Antibody Fv designs against a Dermacoccus TOBE domain-containing protein

Target, possibly one domain of the full protein: MAGHSGFIGSPAMNLFEVPIKDGKVLLGTSSIPMPTSANPKANRVTLGIRPEDLAPADEGLKVDVVMVEELGADAYVYGKTQADGEEYQVMARVDGRRPPKKGDTIFFAPKTDHIHLFDVETGERVND

Starting Fv: VH: EVQLVESGGGLVQPGGSLRLSCAASGFTVSEATLHWVRQAPGKGLEWVGLIVNIMDSIIYDPKFQDRATISADNSKNTAYLQMNSLRAEDTAVYYCARSIAGVIVYWGQGTLVTVSS VL: DIQMTQSPSSLSASVGDRVTITCRASRDIYNRLNWYQQKPGKAPKVLIYYADRLEEGVPSRFSGSGSGTDYTLTISSLQPEDFATYYCLQSDDSPLTFGQGTKVEIK

In silico complex, binder last:
């Protein structure tokens, strides 16, 4: 579901339809190495990243914060980002002690060994 | 102090329609995720659908999708469930609930819908 | 749809007993598993979220464990106020699905 909502389930996974180039998945300004087990059939893929697998960083996926929800010791950032010229809504889990605020801009880096890849046409997983 | 108050239940004939309301206080519906969950008498809990207001997204259990409509009126801080083509098996207590970070945390006390001749 | 198989369907136990309730999902749900308590005539109340996180204000005798497809709610020392029906709920994919429920009766 590119361009409007980047989630499946609640609160499951951020989904981005993004290009593959030179064996790497391109998410914003980040290049993510394809897992050796992946065999995509096209030059695009649906990339899934769960909220807990996006870590605050100095660069990477640039997210404009729309809302923050706190549950227990964690905070859940809901924001908007751009990937391959399309806007996505994204969720990330951060430490709840100093959560960001609505209107902040935060960069996130994906945990590259925790990505999920799906065929754009069929939705079927293409990595182990 | 978060509160959810359902209304609009009652006796409805088979084939009829009804619109349930969920009046919210202590938070802003336009920035919340709200669920509808039902429970037939003596039975378990069954999820109907949700609205993610901040993202303008509505998701239904497919078994209700062609006869249920979830909506919200932000000026009244109220969410709605419209059900059409009601059958006896739709007899249930209907709950409105709010989730935080994907976890349903706050529930209303429910409104009873009885579908009977 | 993700099927949630909850067991047992009912049990009776004495005050002070350790009670264990299990839920099995038809596929990995990545700890998106919540536990609810419901007393007669009342709305459900969340006890445990994300498999093992205790909700604010819930007594510490309640705990959750598990991963993958198998999840457990434990009451370490059953109290009279714990008479209720317990439900698990998966929130990894829509439609969200509940287990069938476990009725706990105090002897």
């Amino acid at each position: 579901m590119a361009g409007h909502s980047g989630f499946i389930g609640s609160p499951a996974m951020n989904l981005f339809e993004v290009p593959i180039k030179d064996g790497k998945v391109l998410l914003g300004t980040s290049s993510i190495p394809m897992p050796t087990s992946a065999n995509p059939k096209a030059n695009r893929v649906t990339l899934g990243i769960r909220p807990e697998d996006l870590a605050p960083a100095d660069e990477g996926l640039k997210v404009d914060v729309v809302m923050v929800e706190e549950l227990g010791a964690d905070a859940y950032v809901y924001g908007k980002t751009q990937a391959d010229g399309e806007e996505y809504q994204v969720m990330a889990r951060v430490d709840g002690r100093r959560p960001p605020k609505k209107g902040d801009t935060i960069f996130f880096a994906p945990k590259t060994d925790h990505i999920h890849l799906f065929d754009v046409e069929t939705g079927e997983r293409v990595n182990d | 102090e978060v509160q959810l108050v359902e209304s609009g239940g009652g006796l409805v004939q088979p084939g009829g329609s009804l619109r349930l309301s969920c009046a919210a206080s202590g938070f802003t519906v336009s920035e919340a995720t709200l669920h509808w969950v039902r429970q037939a008498p003596g039975k378990g809990l069954e999820w109907v659908g949700l609205i993610v207001n901040i993202m303008d997204s509505i998701i239904y259990d497919p078994k209700f999708q062609d006869r249920a409509t979830i909506s919200a009126d932000n000026s009244k801080n109220t969410a709605y469930l419209q059900m059409n083509s009601l059958r006896a098996e739709d007899t249930a207590v209907y709950y409105c609930a709010r989730s935080i970070a994907g976890v349903i945390v706050y529930w209303g006390q429910g409104t009873l819908v009885t579908v009977s001749s | 749809d993700i099927q949630m198989t909850q067991s047992p369907s009912s049990l009776s136990a004495s005050v002070g007993d350790r009670v264990t309730i299990t839920c099995r999902a038809s596929r990995d749900i990545y700890n998106r598993l919540n536990w609810y308590q419901q007393k007669p005539g009342k709305a459900p109340k969340v006890l445990i979220y994300y498999a093992d996180r205790l909700e604010e204000g819930v007594p510490s005798r309640f705990s959750g464990s598990g991963s993958g497809t198998d999840y457990t709610l434990t009451i370490s020392s059953l109290q009279p106020e714990d008479f209720a029906t317990y439900y698990c709920l998966q929130s990894d994919d829509s439609p969200l699905t509940f287990g069938q429920g476990t009725k706990v009766e105090i002897k």

The site spanned strands carrying V66, M67, E69, L71, D74, Y76, Y78 and R93, and loops including F7 to A12 and R50 to E52. Binder residues are labelled VH or VL and numbered sequentially along each chain; unlabelled residues are the target's. All structures and binding effects here were computed, not measured. Each round edited the reference, the best design up to then, and was compared with it.

Round 1 made VL D93T in CDR-L3, where the aspartate only grazed G9. Predicted affinity was much lower. The variant could not be placed reliably on the target, and so faint an original contact did not explain why.

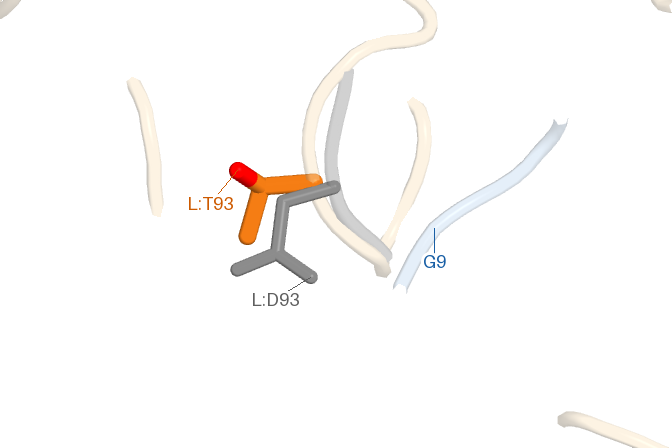
VL D93T near G9, overlaid on the reference pose, with the old side chain gray, the new one orange and target residues blue. Here and below, any dashes link polar atoms that lie close in one sampled model; the text goes by what most predictions agree on, which may be fewer bonds.

Round 2 tried VH I100Y in CDR-H3, whose isoleucine lay against E69 and L71. This gave much lower predicted affinity and no dependable pose. A tyrosine ring may have been too bulky for the space.

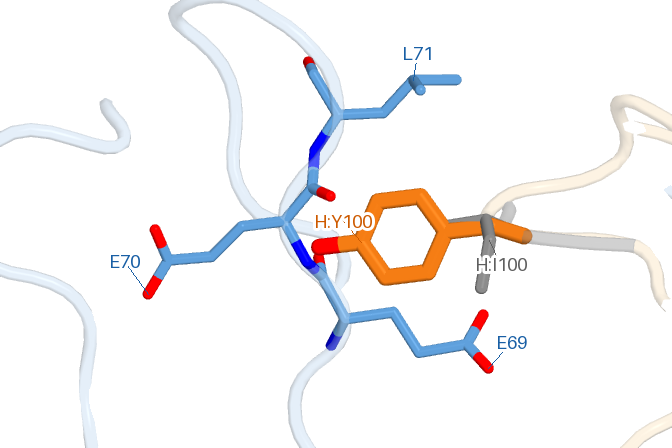
VH I100Y beside E69, E70 and L71, overlaid on the reference pose.

Round 3 paired VH M55S with VL D93Y. The CDR-H2 methionine rested on F7, Y78 and Q89, while the aspartate brushed G9. Predicted affinity was far lower, with the pose uncertain. Serine would give up nonpolar packing, but replacing VL D93 had already been costly alone.

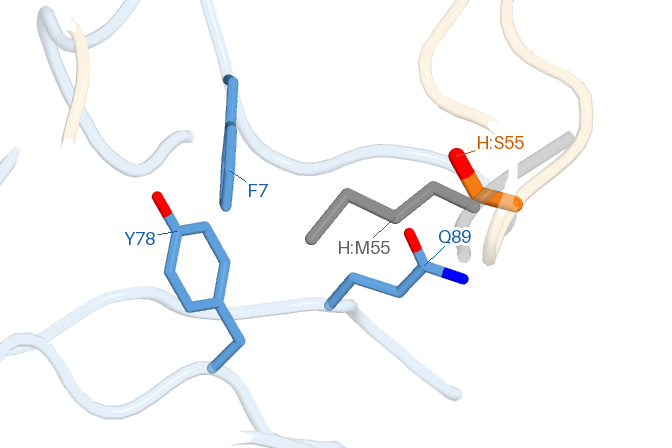
VH M55S with F7, Y78 and Q89, overlaid on the reference pose.

Round 4 combined VH E31L, VH I100Y and VL Y30D. The glutamate skimmed M67 and K102, the isoleucine met E69 and L71, and the tyrosine leaned on R50 and H116. The variant had much lower predicted affinity and no trustworthy pose. VH I100Y could account for that, leaving the other edits unresolved.

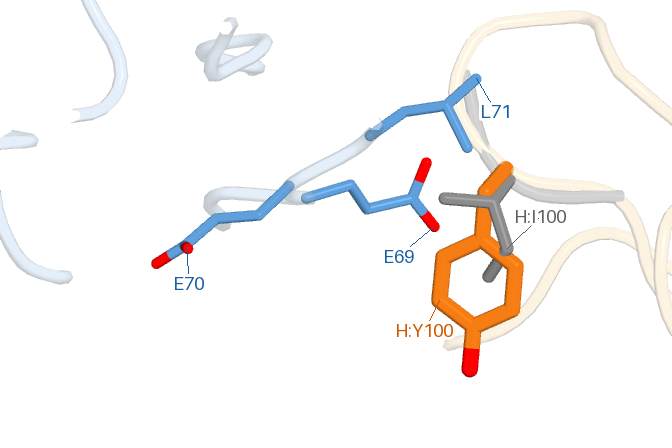
VH I100Y near E69, E70 and L71, superposed on the reference pose.

Round 5 made VL Y30V alone, replacing the CDR-L1 ring that touched R50 and H116. Predicted affinity was lower. Valine kept no consistent target contact, and VH I100 lost L71. The ring's packing was probably given up with nothing to compensate.

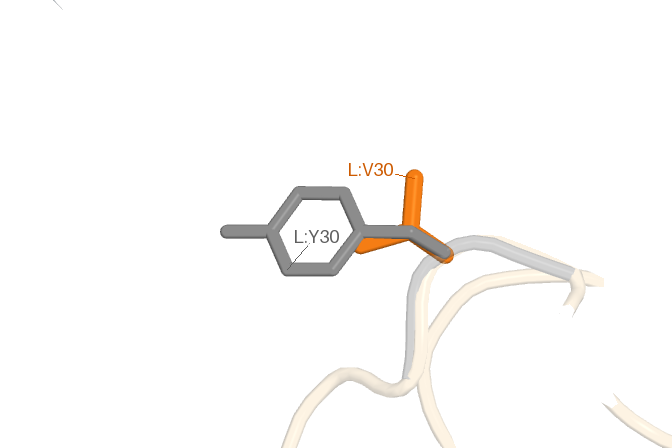
VL Y30V, with the old binder overlaid on the new pose and no target residue near enough to draw.

Round 6 brought together VL R32F, VL Y49D and VL S91H. The arginine formed a salt bridge with E52 and hydrogen bonds to the P11 and A12 backbone, though it sat near positive R50. The framework tyrosine covered L71, and the serine barely reached S10. Predicted affinity came out far lower, without a reliable pose. Losing the arginine's polar bonds or putting a charge beside L71 could each have contributed.

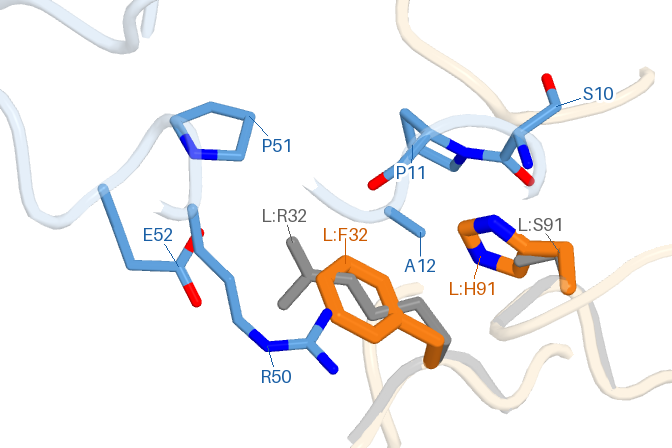
VL R32F and VL S91H near S10 to A12 and R50 to E52, overlaid on the reference pose.

Round 7 introduced VL Y30R, VL R32Q and VL S94R, at positions touching R50 and H116, then P11, A12 and E52, and, faintly, G9. Much lower predicted affinity followed, and the pose shifted. VL R30 paired with E52 but pressed against like-charged R50, VL Q32 hydrogen-bonded to R93, and VL R94 reached F7. VH I100 and VH A101 both left L71, and VH I54 left V66. The new bonds apparently could not repay the displaced packing.

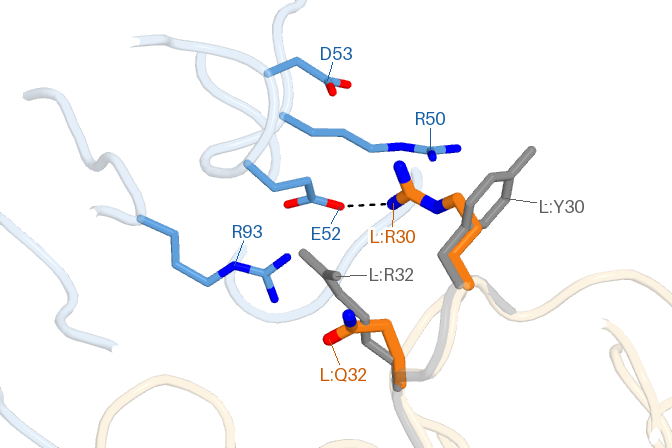
VL Y30R and VL R32Q with R50, E52, D53 and R93, the old binder overlaid on the new pose.

Round 8 tested VH L50Y, VL Y30I and VL Y50W. The leucine grazed S10, VL Y30 met R50 and H116, and VL Y50 lay against Y76. Predicted affinity was much lower, and no pose was convincing. The enlarged side chains may have crowded the interface, though no edit could be singled out.

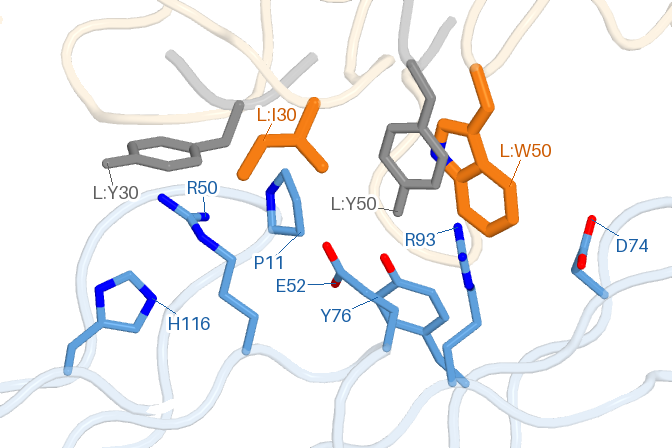
VL Y50W and VL Y30I amid P11, R50, E52, D74, Y76, R93 and H116.

Round 9 joined VH R98M, at an arginine just touching E69, with VL Y49N, at the tyrosine on L71. The pair gave far lower predicted affinity and an unsettled pose. As in round 6, a small polar residue may have covered L71 poorly, but losing a positive charge near E69 could also have mattered.

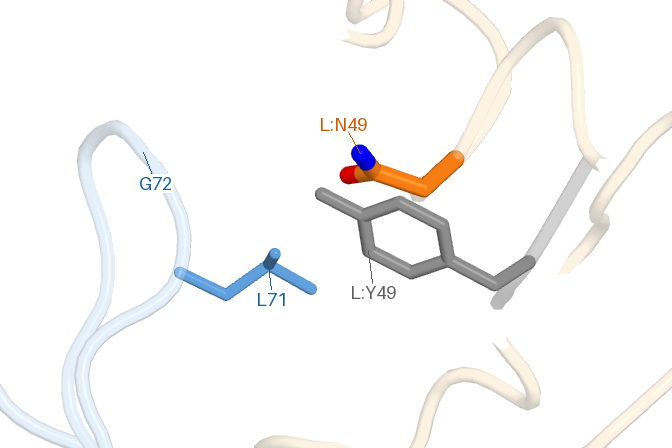
VL Y49N beside L71 and G72.

Round 10 made VH T33I in CDR-H1, where threonine had no consistent target contact. Predicted affinity was higher, and this design became the reference. Isoleucine packed against Y78, and VL D92 gained a backbone hydrogen bond with A12. The longer nonpolar side chain probably filled unused space, outweighing lost contacts from VH I100 to L71, VL R32 to the A12 backbone and VL Y50 to Y76.

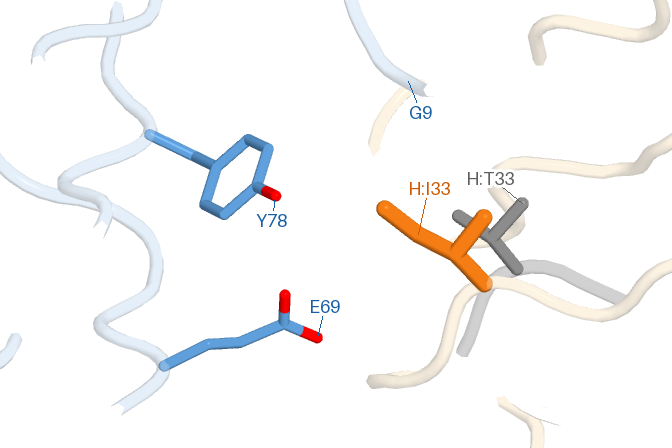
VH T33I with G9, E69 and Y78.

Round 11 tried VH I54P in CDR-H2, whose isoleucine now touched V66 and M67. Predicted affinity was essentially unchanged, and the reference stayed. Proline kept only M67. Elsewhere VH S57 hydrogen-bonded to Q89 and VH I100 regained L71, while the VL D92 bond to A12 disappeared. Gains and losses seemed to cancel.

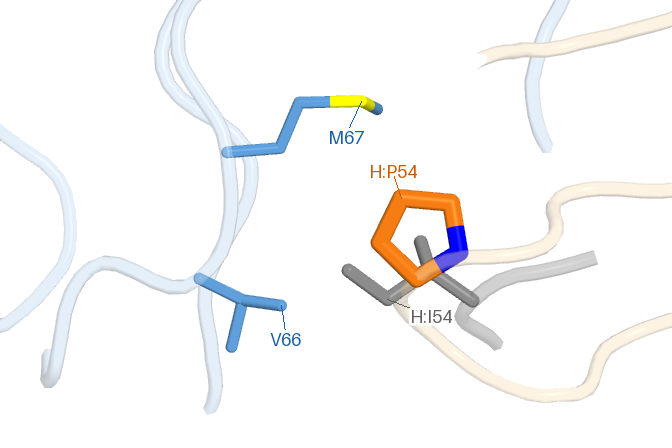
VH I54P beside V66 and M67.

Round 12 paired VH G102R with VH V105I in CDR-H3. The glycine barely met Y76 and Y78, and the valine barely met L71. With higher predicted affinity, this variant became the reference. Arginine lay against P11, Y76 and M91 and hydrogen-bonded to the P11 backbone, while isoleucine packed against L71. Both likely turned near misses into useful packing, though their shares could not be separated.

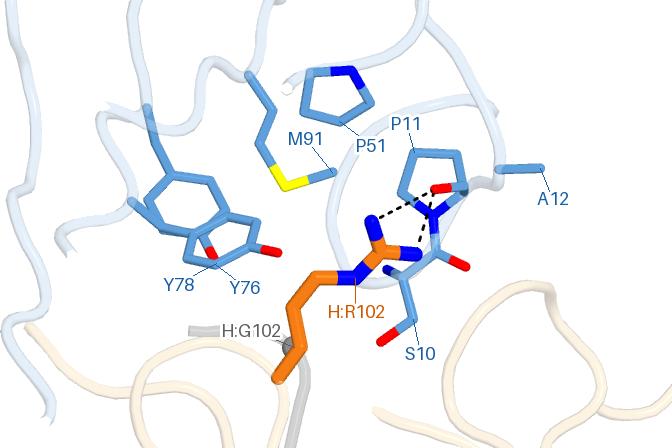
VH G102R among S10, P11, A12, P51, Y76, Y78 and M91.

Round 13 combined VL Y30G, VL N31D and VL S94A. The tyrosine rested on R50, the asparagine had no lasting contact, and the serine grazed S10. Predicted affinity was higher, and all three edits were carried forward. VL D31 formed a salt bridge with R93, glycine made no steady contact, and alanine still grazed S10. VH R102 lost its hydrogen bond to P11. The new charge pair was a plausible source of the gain, perhaps supplying the compensation missing in round 5, but it was never tested alone.

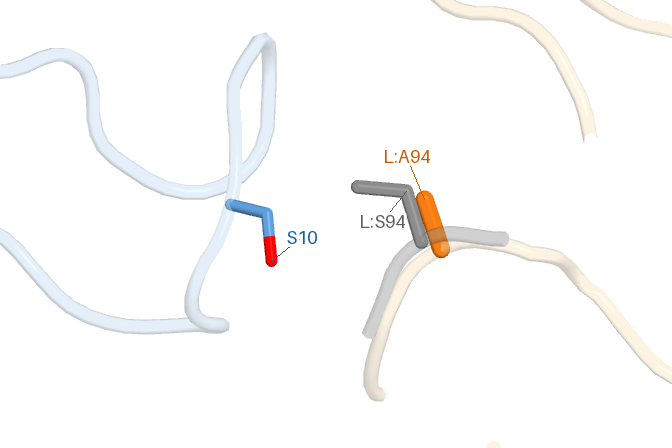
VL S94A near S10.

Round 14 made VH R102E, reversing the charge of a residue now against F7, Y76 and M91. The result was lower predicted affinity and a shifted pose. Glutamate met P11 and A12 instead. VH R98 gained a salt bridge with E69, but VH A101 lost L71 and moved its backbone hydrogen bond from E69 to Y78. Arginine's reach probably suited this largely nonpolar patch better than a shorter acid did.

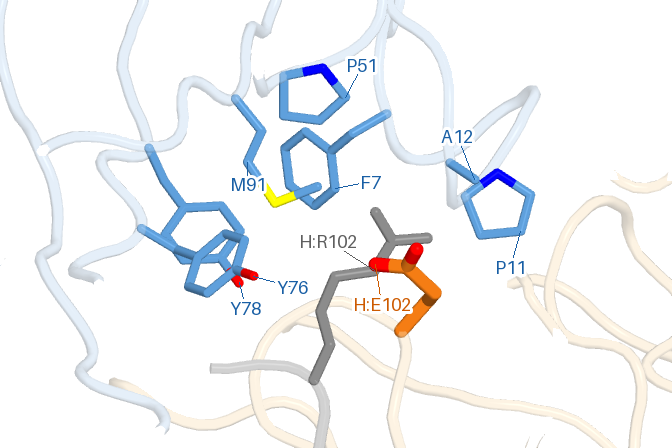
VH R102E among F7, P11, A12, P51, Y76, Y78 and M91.

Round 15 tested VH V52N in CDR-H2, where valine packed against I8. Predicted affinity was lower. Asparagine held no steady contact, and VH I54 and VH M55 both slipped off V66. A polar amide was probably a poor partner for I8.

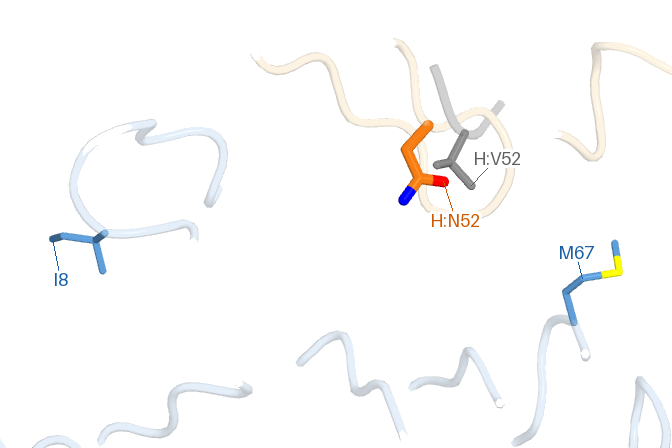
VH V52N with I8 and M67.

The best design overall came from round 13. It carried VH T33I, G102R and V105I with VL Y30G, N31D and S94A, and had a confidently modelled interface and much higher predicted affinity than the start.

Final Fv: VH: EVQLVESGGGLVQPGGSLRLSCAASGFTVSEAILHWVRQAPGKGLEWVGLIVNIMDSIIYDPKFQDRATISADNSKNTAYLQMNSLRAEDTAVYYCARSIARVIIYWGQGTLVTVSS VL: DIQMTQSPSSLSASVGDRVTITCRASRDIGDRLNWYQQKPGKAPKVLIYYADRLEEGVPSRFSGSGSGTDYTLTISSLQPEDFATYYCLQSDDAPLTFGQGTKVEIK

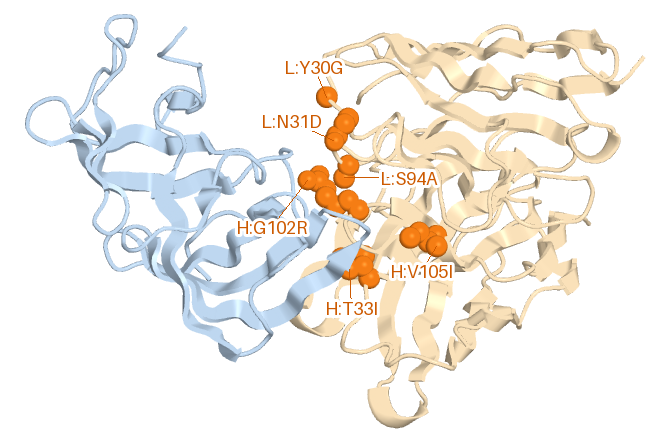
The final complex, with the target pale blue, the binder pale orange and side chains changed from the start as orange spheres.

For this target, the predictions favored nonpolar packing across the strands and the F7 loop. Single edits supported isoleucine at VH 33 against Y78, valine at VH 52 against I8, and arginine over glutamate at VH 102 against F7, Y76 and M91. With less direct evidence, they favored VH M55 on Y78 and Q89, and VH A101, VH V103, VH I105 and VL Y49 around L71, with the VH A101 backbone bonded to E69. The favored design also matched charges: VL D31 with R93, VL R32 with E52, VL R53 with D74, VL D92 with R50 and VH E31 with K102. VH 54 tolerated proline, and VL Y30 was dispensable alongside the other round 13 edits. The predictions disfavored tyrosine at VH 100, asparagine at VH 52, and the lone swaps VL Y30V and VL D93T. Replacing VL R32 or VL Y49 also looked risky, though each was changed only in combination.